Target, a YCII-related domain-containing protein from Actinomycetes (possibly a single domain of it): MANPTHVLVHRYTPGTGPQEGTTELDAEMRVWAELDAQLRKAGQLVEGWALSDATATFGNTGTAASSQVVFALHAVAVDSDEAAQQLAARMPHLDYGSTTVHPVMS

Starting nanobody (VHH): QVQLVESGGGLVQPGGSLRLSCAASGFDADGFWVNWYRQVPGQGLEWVTSIFFSNEQDYADSVKGRFTVSRDNPKSTVSLQMNSLKPEDTGVYYCMAMRYFFRARSHWGQGTQVTVSS

Predicted structure:
């Protein structure tokens, strides 16, 4: 099992994205599956997590919360920041969501 | 806990048939789609076929016309009918499932061996 070099944090805007039972959803799920398979073949997928909505928030959050919520994470082992960024740019939810790329601090 | 269990693999002569099953547990009764992959000796992991939540199906060119994927949602099972088998189809066959709200998370079975040899 490789140590991760980057964590990708995936967010979406609630109420957006493809609907169940549509060809748009099938197309998006095909991309998620292709990315998963490619990363596993290359030995780059350390772990993926699907997350439900946050159940609690602690600490000082300032003024307004973001409209986007985290729904998933990828921990990956890649050769460079550029490789991680290229992977993030291929995510299929970027029209209605976002991905942030976080190098793992050593 | 989500679990997938493949079965139905075995040894078969060229031109023969096998039927693989993928039994899913720990999911709600609906809302998942299934992929079949195979690990071919010396070639790594290869996509074989998909059945989507819509029941649309897609196949790799190498298996079109010979393989048929189908779903029995009440039993939470997906089947892969493999006909006209060739030695090139030899490998470990895995089912993998994903769900809409779990799209960064794949679930894999343990695999079932298919050997096509004369």
């Amino acid at each position: 099992m490789a140590n991760p070099t980057h964590v990708l944090v995936h967010r979406y805007t609630p109420g957006t994205g493809p609907q169940e039972g549509t060809t748009e959803l099938d197309a998006e799920m095909r991309v998620w599956a292709e990315l998963d398979a490619q990363l596993r073949k290359a030995g780059q997928l350390v772990e993926g997590w699907a997350l439900s909505d946050a159940t609690a928030t602690f600490g000082n959050t300032g003024t307004a919360a973001s409209s986007q919520v985290v729904f998933a994470l990828h921990a990956v082992a890649v050769d460079s920041d550029e490789a991680a960024q290229q992977l993030a740019a291929r995510m299929p939810h970027l029209d209605y969501g976002s991905t942030t790329v976080h190098p793992v601090m050593s | 806990q989500v679990q997938l269990v493949e079965s139905g693999g075995g040894l078969v002569q060229p031109g023969g048939s096998l039927r693989l099953s993928c039994a899913a547990s720990g999911f709600d009764a609906d809302g998942f789609w299934v992929n079949w992959y195979r690990q071919v000796p010396g070639q790594g992991l290869e996509w074989v076929t998909s059945i989507f939540f819509s029941n649309e199906q897609d196949y790799a060119d190498s298996v079109k016309g010979r393989f048929t994927v189908s779903r029995d949602n009440p039993k939470s099972t997906v089947s892969l009918q493999m006909n006209s088998l060739k030695p090139e189809d030899t490998g470990v066959y895995y089912c993998m499932a994903m769900r809409y709200f779990f799209r960064a998370r794949s679930h894999w079975g343990q695999g079932t061996q298919v050997t096509v040899s004369s």

The site combined a helical stretch of the target, from L25 to K41, with neighbouring strands around G48 to A50 and F71 to H74. Target M29, W32 and A33 formed a hydrophobic patch, bordered by the charged D26, E28, R30, D36 and R40. The binder's CDR1 and CDR2 met one end of the helix, its framework met the other, and CDR3 reached across to the strands.

Every structure here was predicted, and every outcome was inferred from those predictions, with nothing measured. Numbering runs sequentially along each chain and follows no antibody scheme. All swaps were in the binder, each made on the running best.

## Step 1: F101K

The CDR3 swap F101K ranked better than the starting design and became the running best. Phenylalanine had only grazed target A50, and lysine did the same, so the contacts did not explain the gain. Possibly a charged side chain suited this peripheral position better than an aromatic ring with little to pack against.

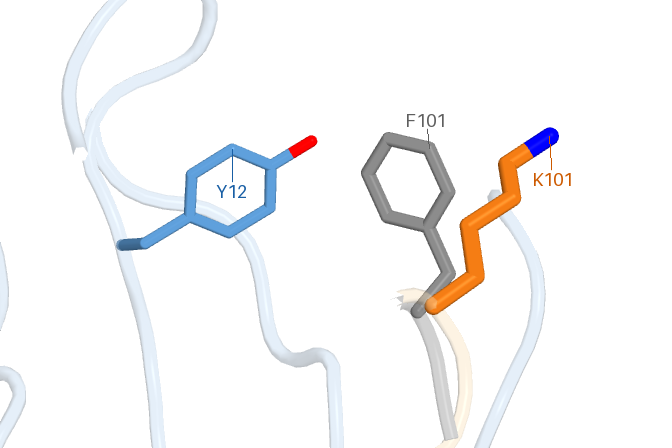
F101K near target Y12, with the old side chain in gray, the new one in orange and the target in blue. These views use one predicted model apiece and draw its polar contacts as dashes; the text counts only contacts that most of the models share.

## Step 2: N35G and A104N

Combining N35G in CDR1 with A104N in CDR3 was predicted to be deleterious, and neither was kept. Binder N35 had hardly reached target A33, whereas binder A104 had rested against target W32 and made a backbone hydrogen bond to target H74. The variant could not be placed reliably. Asparagine may have crowded the alanine's spot, or glycine may have loosened the binder's fold.

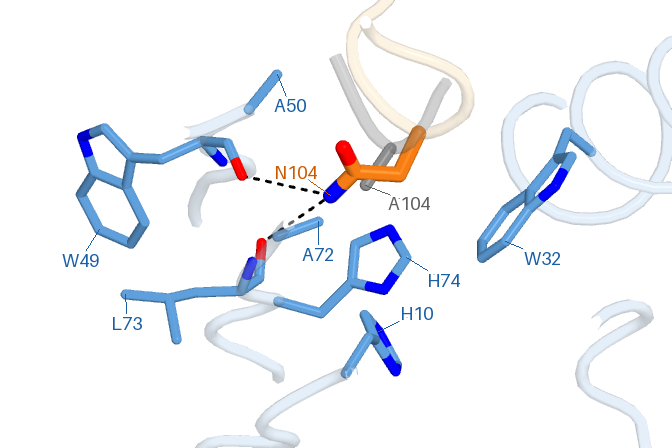
A104N among target residues including W32, W49, A50 and H74.

## Step 3: F52E and S54N

With F52E and S54N in CDR2, the design was less likely to bind, by the model, and was set aside. Both original residues had engaged target D26, F52 through packing and S54 through a hydrogen bond. No dependable pose emerged afterwards. Putting glutamate beside an aspartate plausibly caused repulsion, though the change at binder position 54 could also have been responsible.

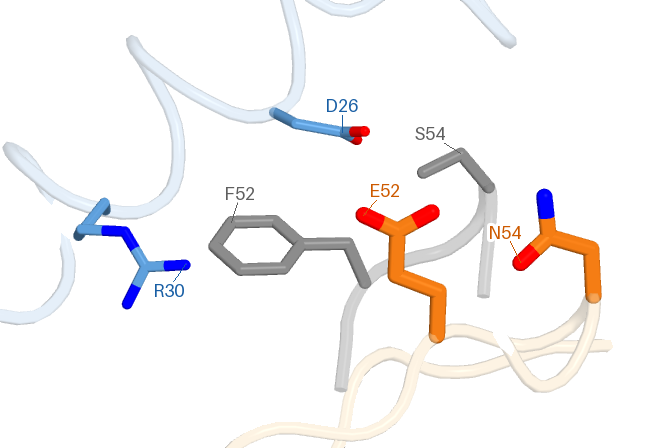
F52E and S54N beside target D26 and R30.

## Step 4: W33L

W33L, in CDR1, was expected to help and was carried forward. Tryptophan had spread over target L25, D26 and M29, while leucine touched only M29. Meanwhile, binder Y100 gained a hydrogen bond to target D26. The smaller side chain may have preserved the useful hydrophobic contact while freeing the aspartate for a polar partner.

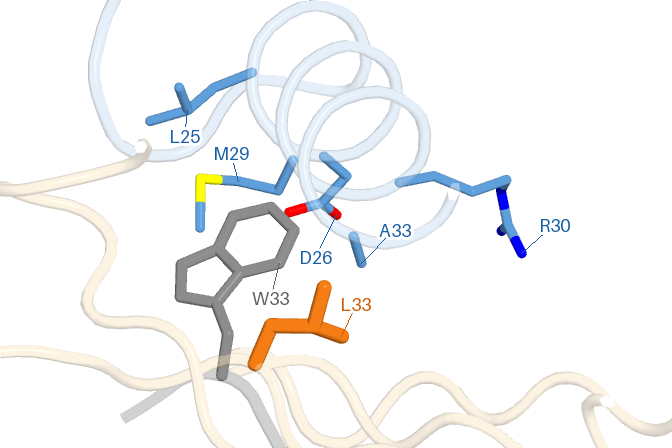
W33L with target L25, D26, M29, R30 and A33.

## Step 5: F52G

Removing a CDR2 ring with F52G was predicted to be neutral, so the running best stood. Packing against target D26 and R30 nearly vanished. Binder D58 also lost its salt bridge to target R30, and binder M98 its contact with target M29.

New contacts apparently compensated: target R30 packed against binder L33 and hydrogen-bonded to binder S50, while the backbone of binder F53 bonded to target D26.

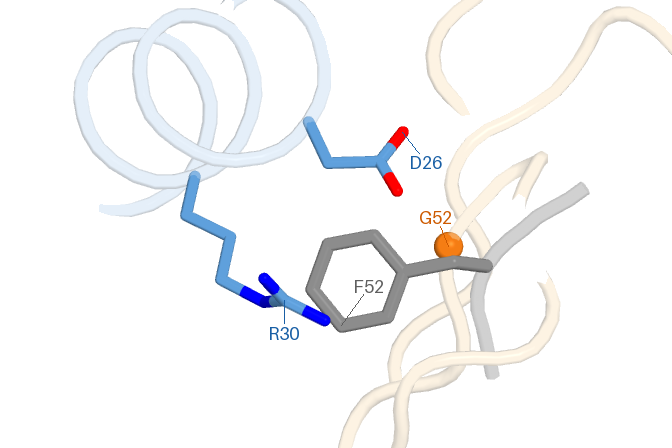
F52G next to target D26 and R30.

## Step 6: S106T

S106T in CDR3 ranked worse, and serine stayed. Threonine retained the hydrogen bonds to target D36 and R40 and added packing against D36, while binder L45 gained contact with target A37. Nothing in those contacts accounted for the decline. One possibility is that a beta-branched residue fitted awkwardly this close to the helix.

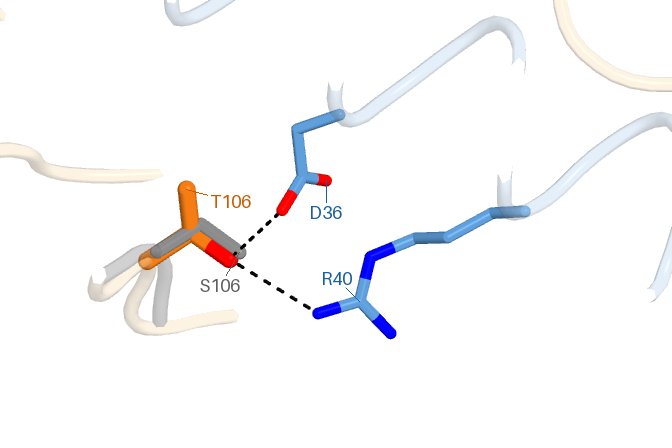
S106T with target D36 and R40.

## Step 7: M96Y and M98T

The CDR3 pair M96Y and M98T ranked far worse and was discarded. Binder M96 had covered target A33, and binder M98 had lain across target M29, W32, A33 and D36. The model found no convincing placement for the variant. Flexible methionines can mould to a helix face, so a rigid tyrosine may have been too bulky, a polar threonine too short, or both.

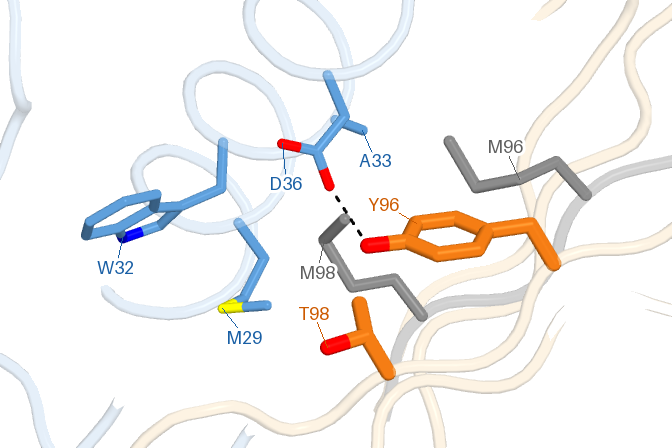
M96Y and M98T with target M29, W32, A33 and D36.

## Step 8: R103W

R103W in CDR3 was expected to reduce affinity and was not adopted. Arginine had formed a salt bridge with target E28, hydrogen-bonded to target Y96 and leaned on target M29 and W32. Tryptophan kept that packing and reached target F71, but its only polar contact was a hydrogen bond to E28. A broad, rigid ring may have been hard to accommodate in this partly polar spot.

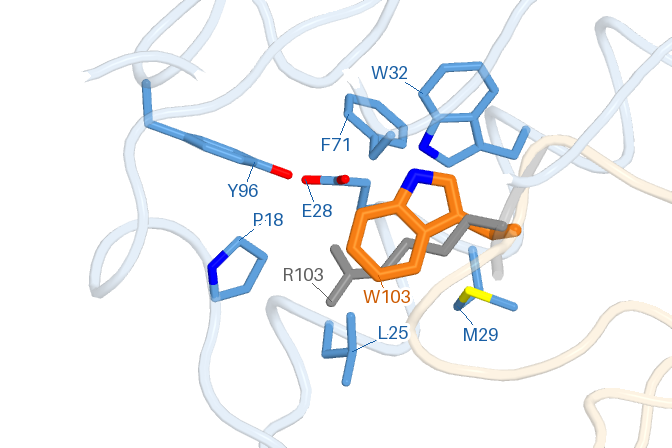
R103W among target residues including E28, M29, W32, F71 and Y96.

## Step 9: F52W and D58Y

Together, F52W and D58Y in CDR2 were expected to hurt, leaving the running best unchanged. Tryptophan still touched target D26 but exchanged target R30 for M29. Tyrosine packed against R30 where aspartate had made a salt bridge, and binder R103 gained contact with target F71. The added bulk may have suited this charged patch poorly, but neither swap could be singled out.

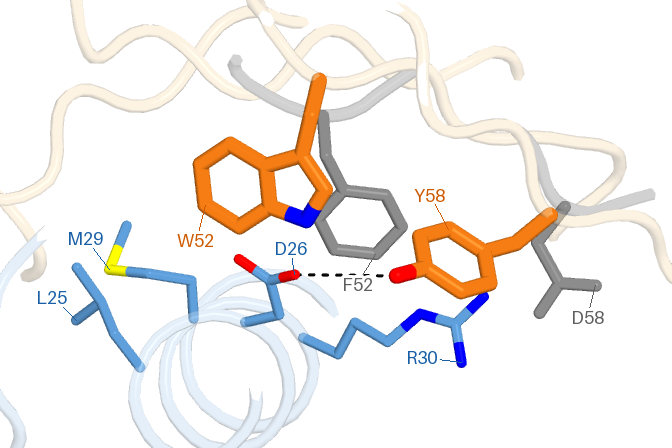
F52W and D58Y with target L25, D26, M29 and R30.

## Step 10: F102R and R105M

Pairing F102R with R105M in CDR3 was predicted to be beneficial, and both joined the running best. The new arginine preserved phenylalanine's contacts with target A50 and S52, added packing against target L51 and hydrogen-bonded to its backbone. Methionine gave up a salt bridge to target E47 and settled against target W49 and A50. A hydrogen-bond donor by the loop and a nonpolar group on the strand were both plausible contributors.

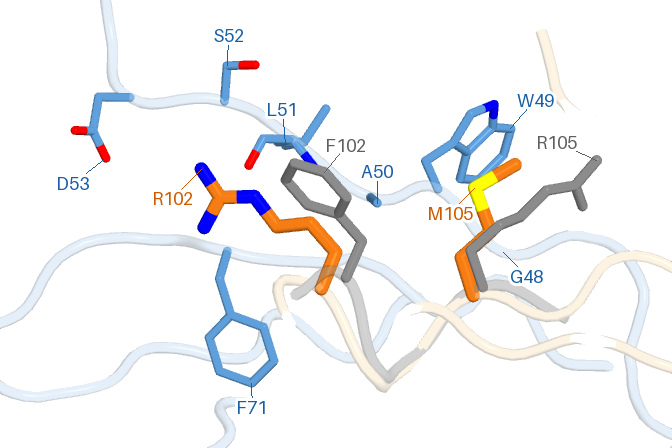
F102R and R105M along target G48 to D53, with F71.

## Step 11: E56R

The CDR2 charge reversal E56R made the design more likely to bind, by the model, and was retained. Glutamate had sat near the similarly negative target D26, and arginine formed a salt bridge with it. Binder framework residue W47 also came into contact with target R30. Turning repulsion into attraction was the simplest explanation.

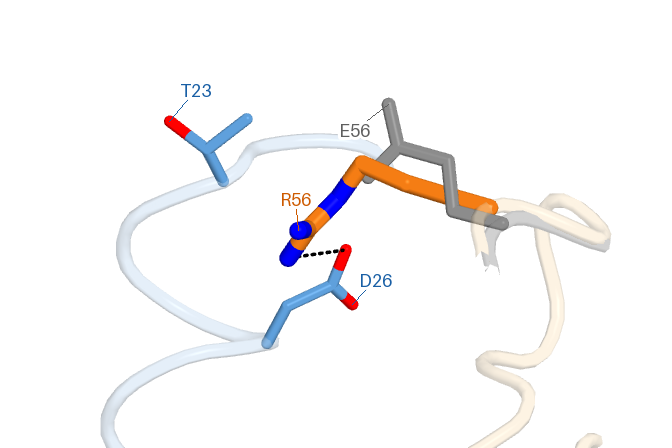
E56R near target T23 and D26.

## Step 12: F52Y

F52Y in CDR2 ranked about the same, and phenylalanine remained. Either ring lay against target D26 and R30, and the added hydroxyl found no hydrogen-bond partner on the target. Together with the glycine result, this suggested a fairly tolerant position.

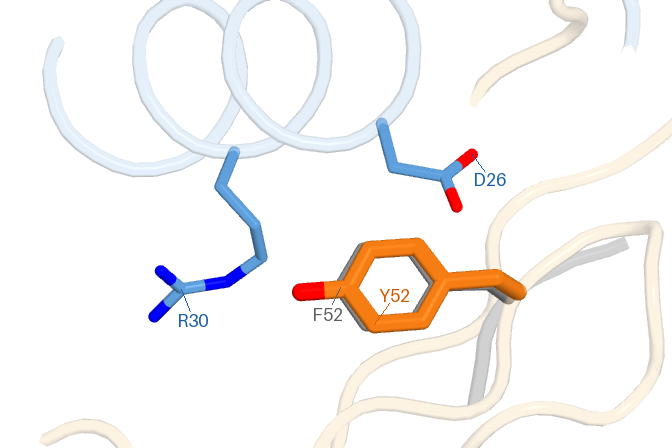
F52Y beside target D26 and R30.

## Step 13: R56L and S106P

R56L in CDR2 plus S106P in CDR3 was predicted to be strongly deleterious, and both were dropped. Leucine lost the salt bridge to target D26 and made no consistent contact. Proline, which has neither a hydroxyl nor a backbone NH, touched target D36 but lost the hydrogen bonds to D36 and R40.

The binder also shifted, gaining contacts with target P18, G21 and R40, while binder W47, F52 and M98 came away from target R30, D26 and W32, respectively. Losing polar anchors at both ends of the helix probably let it slide.

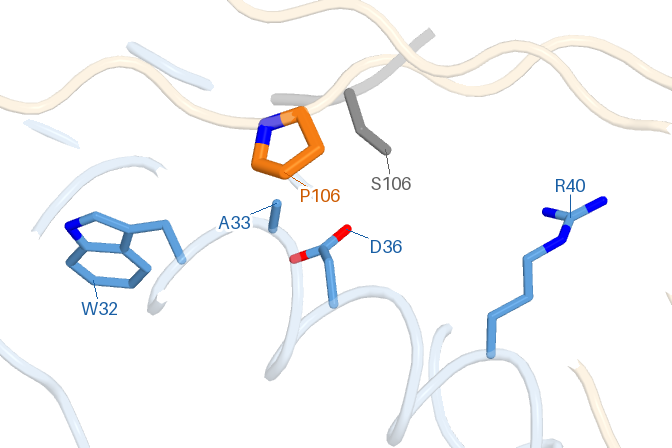
S106P with target W32, A33, D36 and R40.

## Step 14: M105V and S106G

The CDR3 swaps M105V and S106G were expected to enhance affinity, giving a new running best. Methionine had been touching only target W49, whereas valine covered target G48, W49 and A50. Glycine maintained the hydrogen bonds to target D36 and R40 through its backbone.

Nearby, binder R102 gained a salt bridge to target D53 and packing against target F71, and the backbone of binder A104 bonded to target H74. One or both smaller residues may have let the loop seat more closely.

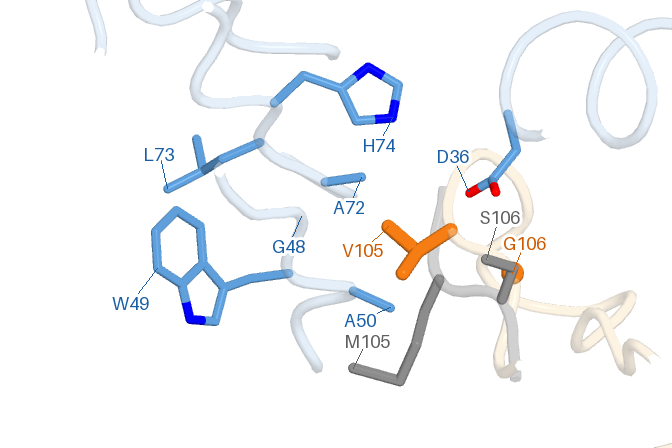
M105V and S106G with target residues including D36, G48, W49 and A50.

## Step 15: M98L

M98L in CDR3 was expected to make little difference and was not carried forward. Leucine met the same target residues as methionine: M29, W32 and A33. Hydrophobic character and adequate size seemed to matter more here than the exact side chain.

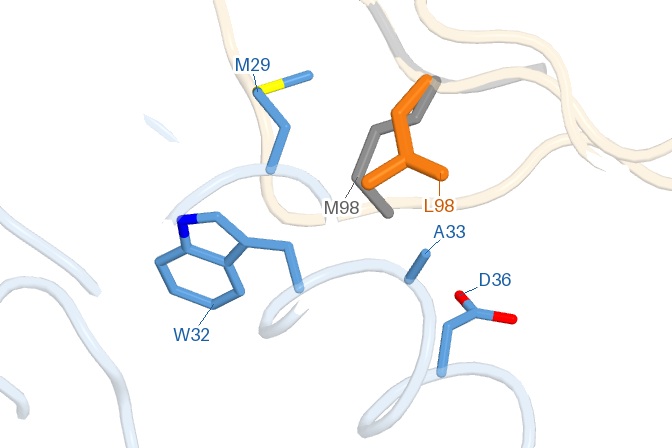
M98L facing target M29, W32, A33 and D36.

## Step 16: R103G

After R103G in CDR3, the design was about as likely to bind, by the model, and arginine stayed. Glycine merely brushed target A50, giving up the contacts with target E28, M29, W32 and Y96. Binder R102 also lost its hydrogen bond to target L51 and its packing against target S52, and binder L45 left target A37. The contacts did not explain why so much could go without a penalty.

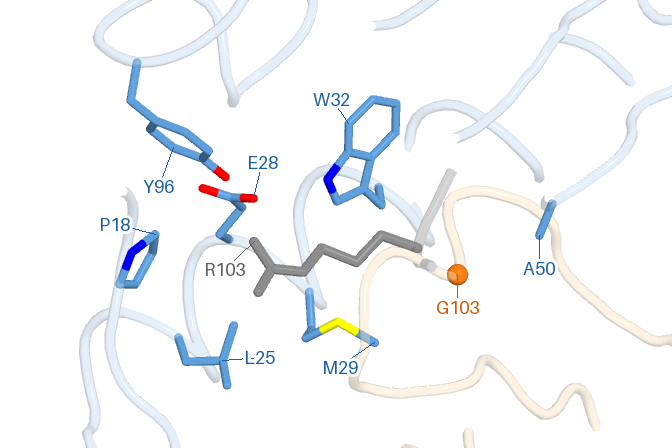
R103G with target residues including E28, M29, W32, A50 and Y96.

## Step 17: R103Y and V105P

Introducing R103Y and V105P in CDR3 gave a design that ranked worse, so neither was kept. Tyrosine abandoned target E28, M29 and Y96, packed against target W32, W49, A50, F71, A72 and H74, and hydrogen-bonded to H74. Proline held target G48 and W49 but lost A50.

Binder R102 traded its L51 hydrogen bond and S52 packing on the target for contacts with target Y12, W32 and Y96, and binder L45 again left target A37. The ring, the proline or both may have pushed the loop into a less favorable shape.

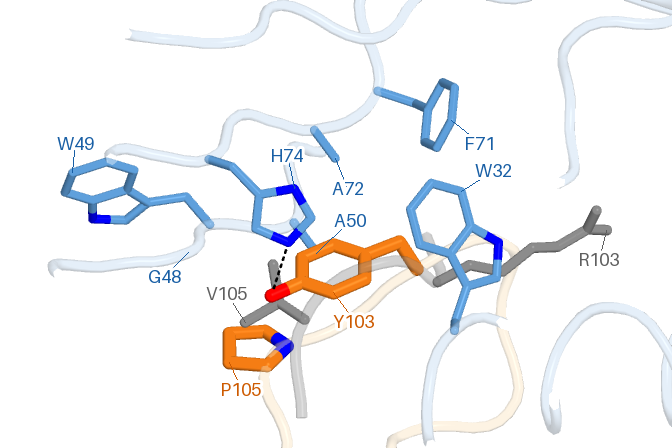
R103Y and V105P with target W32, G48 to A50, F71, A72 and H74.

## The overall best design

The best design came from step 14: QVQLVESGGGLVQPGGSLRLSCAASGFDADGFLVNWYRQVPGQGLEWVTSIFFSNRQDYADSVKGRFTVSRDNPKSTVSLQMNSLKPEDTGVYYCMAMRYKRRAVGHWGQGTQVTVSS

It carried W33L, E56R, F101K, F102R, R105V and S106G relative to the start. It ranked far better than the starting nanobody, and its interface was predicted with confidence.

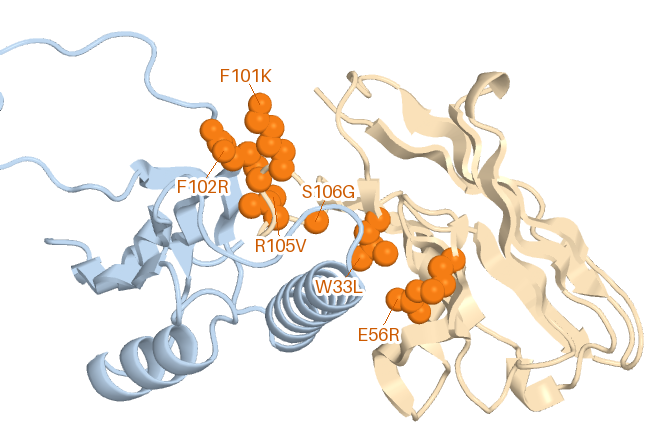
The final complex, with the target in pale blue, the binder in pale orange and side chains that differ from the start as orange spheres.

## What this target wants from a binder

The predictions favored medium-sized hydrophobic side chains over target M29, W32 and A33: leucine at binder position 33, methionine at 96, and methionine or leucine at 98. Polar anchors flanked that patch. Binder R56 and Y100 engaged target D26, while a small residue at binder 106, glycine in the best design, hydrogen-bonded to target D36 and R40. Framework residues Y37, L45, W47 and W108 of the binder added contacts along the helix, though they were never varied.

Along the target's strands and adjoining loop, the favored binder had alanine at 104, a compact nonpolar valine at 105, and arginine at 102 reaching target L51 and D53, all judged from paired swaps. Lysine was preferred to phenylalanine at the peripheral position 101. Binder positions 52 and 103 each tolerated glycine despite their many contacts.

The predictions argued against an acidic residue facing target D26, an aromatic ring at binder 103 and threonine at 106. The largest penalties came from replacing both central methionines with tyrosine and threonine, and from removing the anchors at binder 56 and 106 together.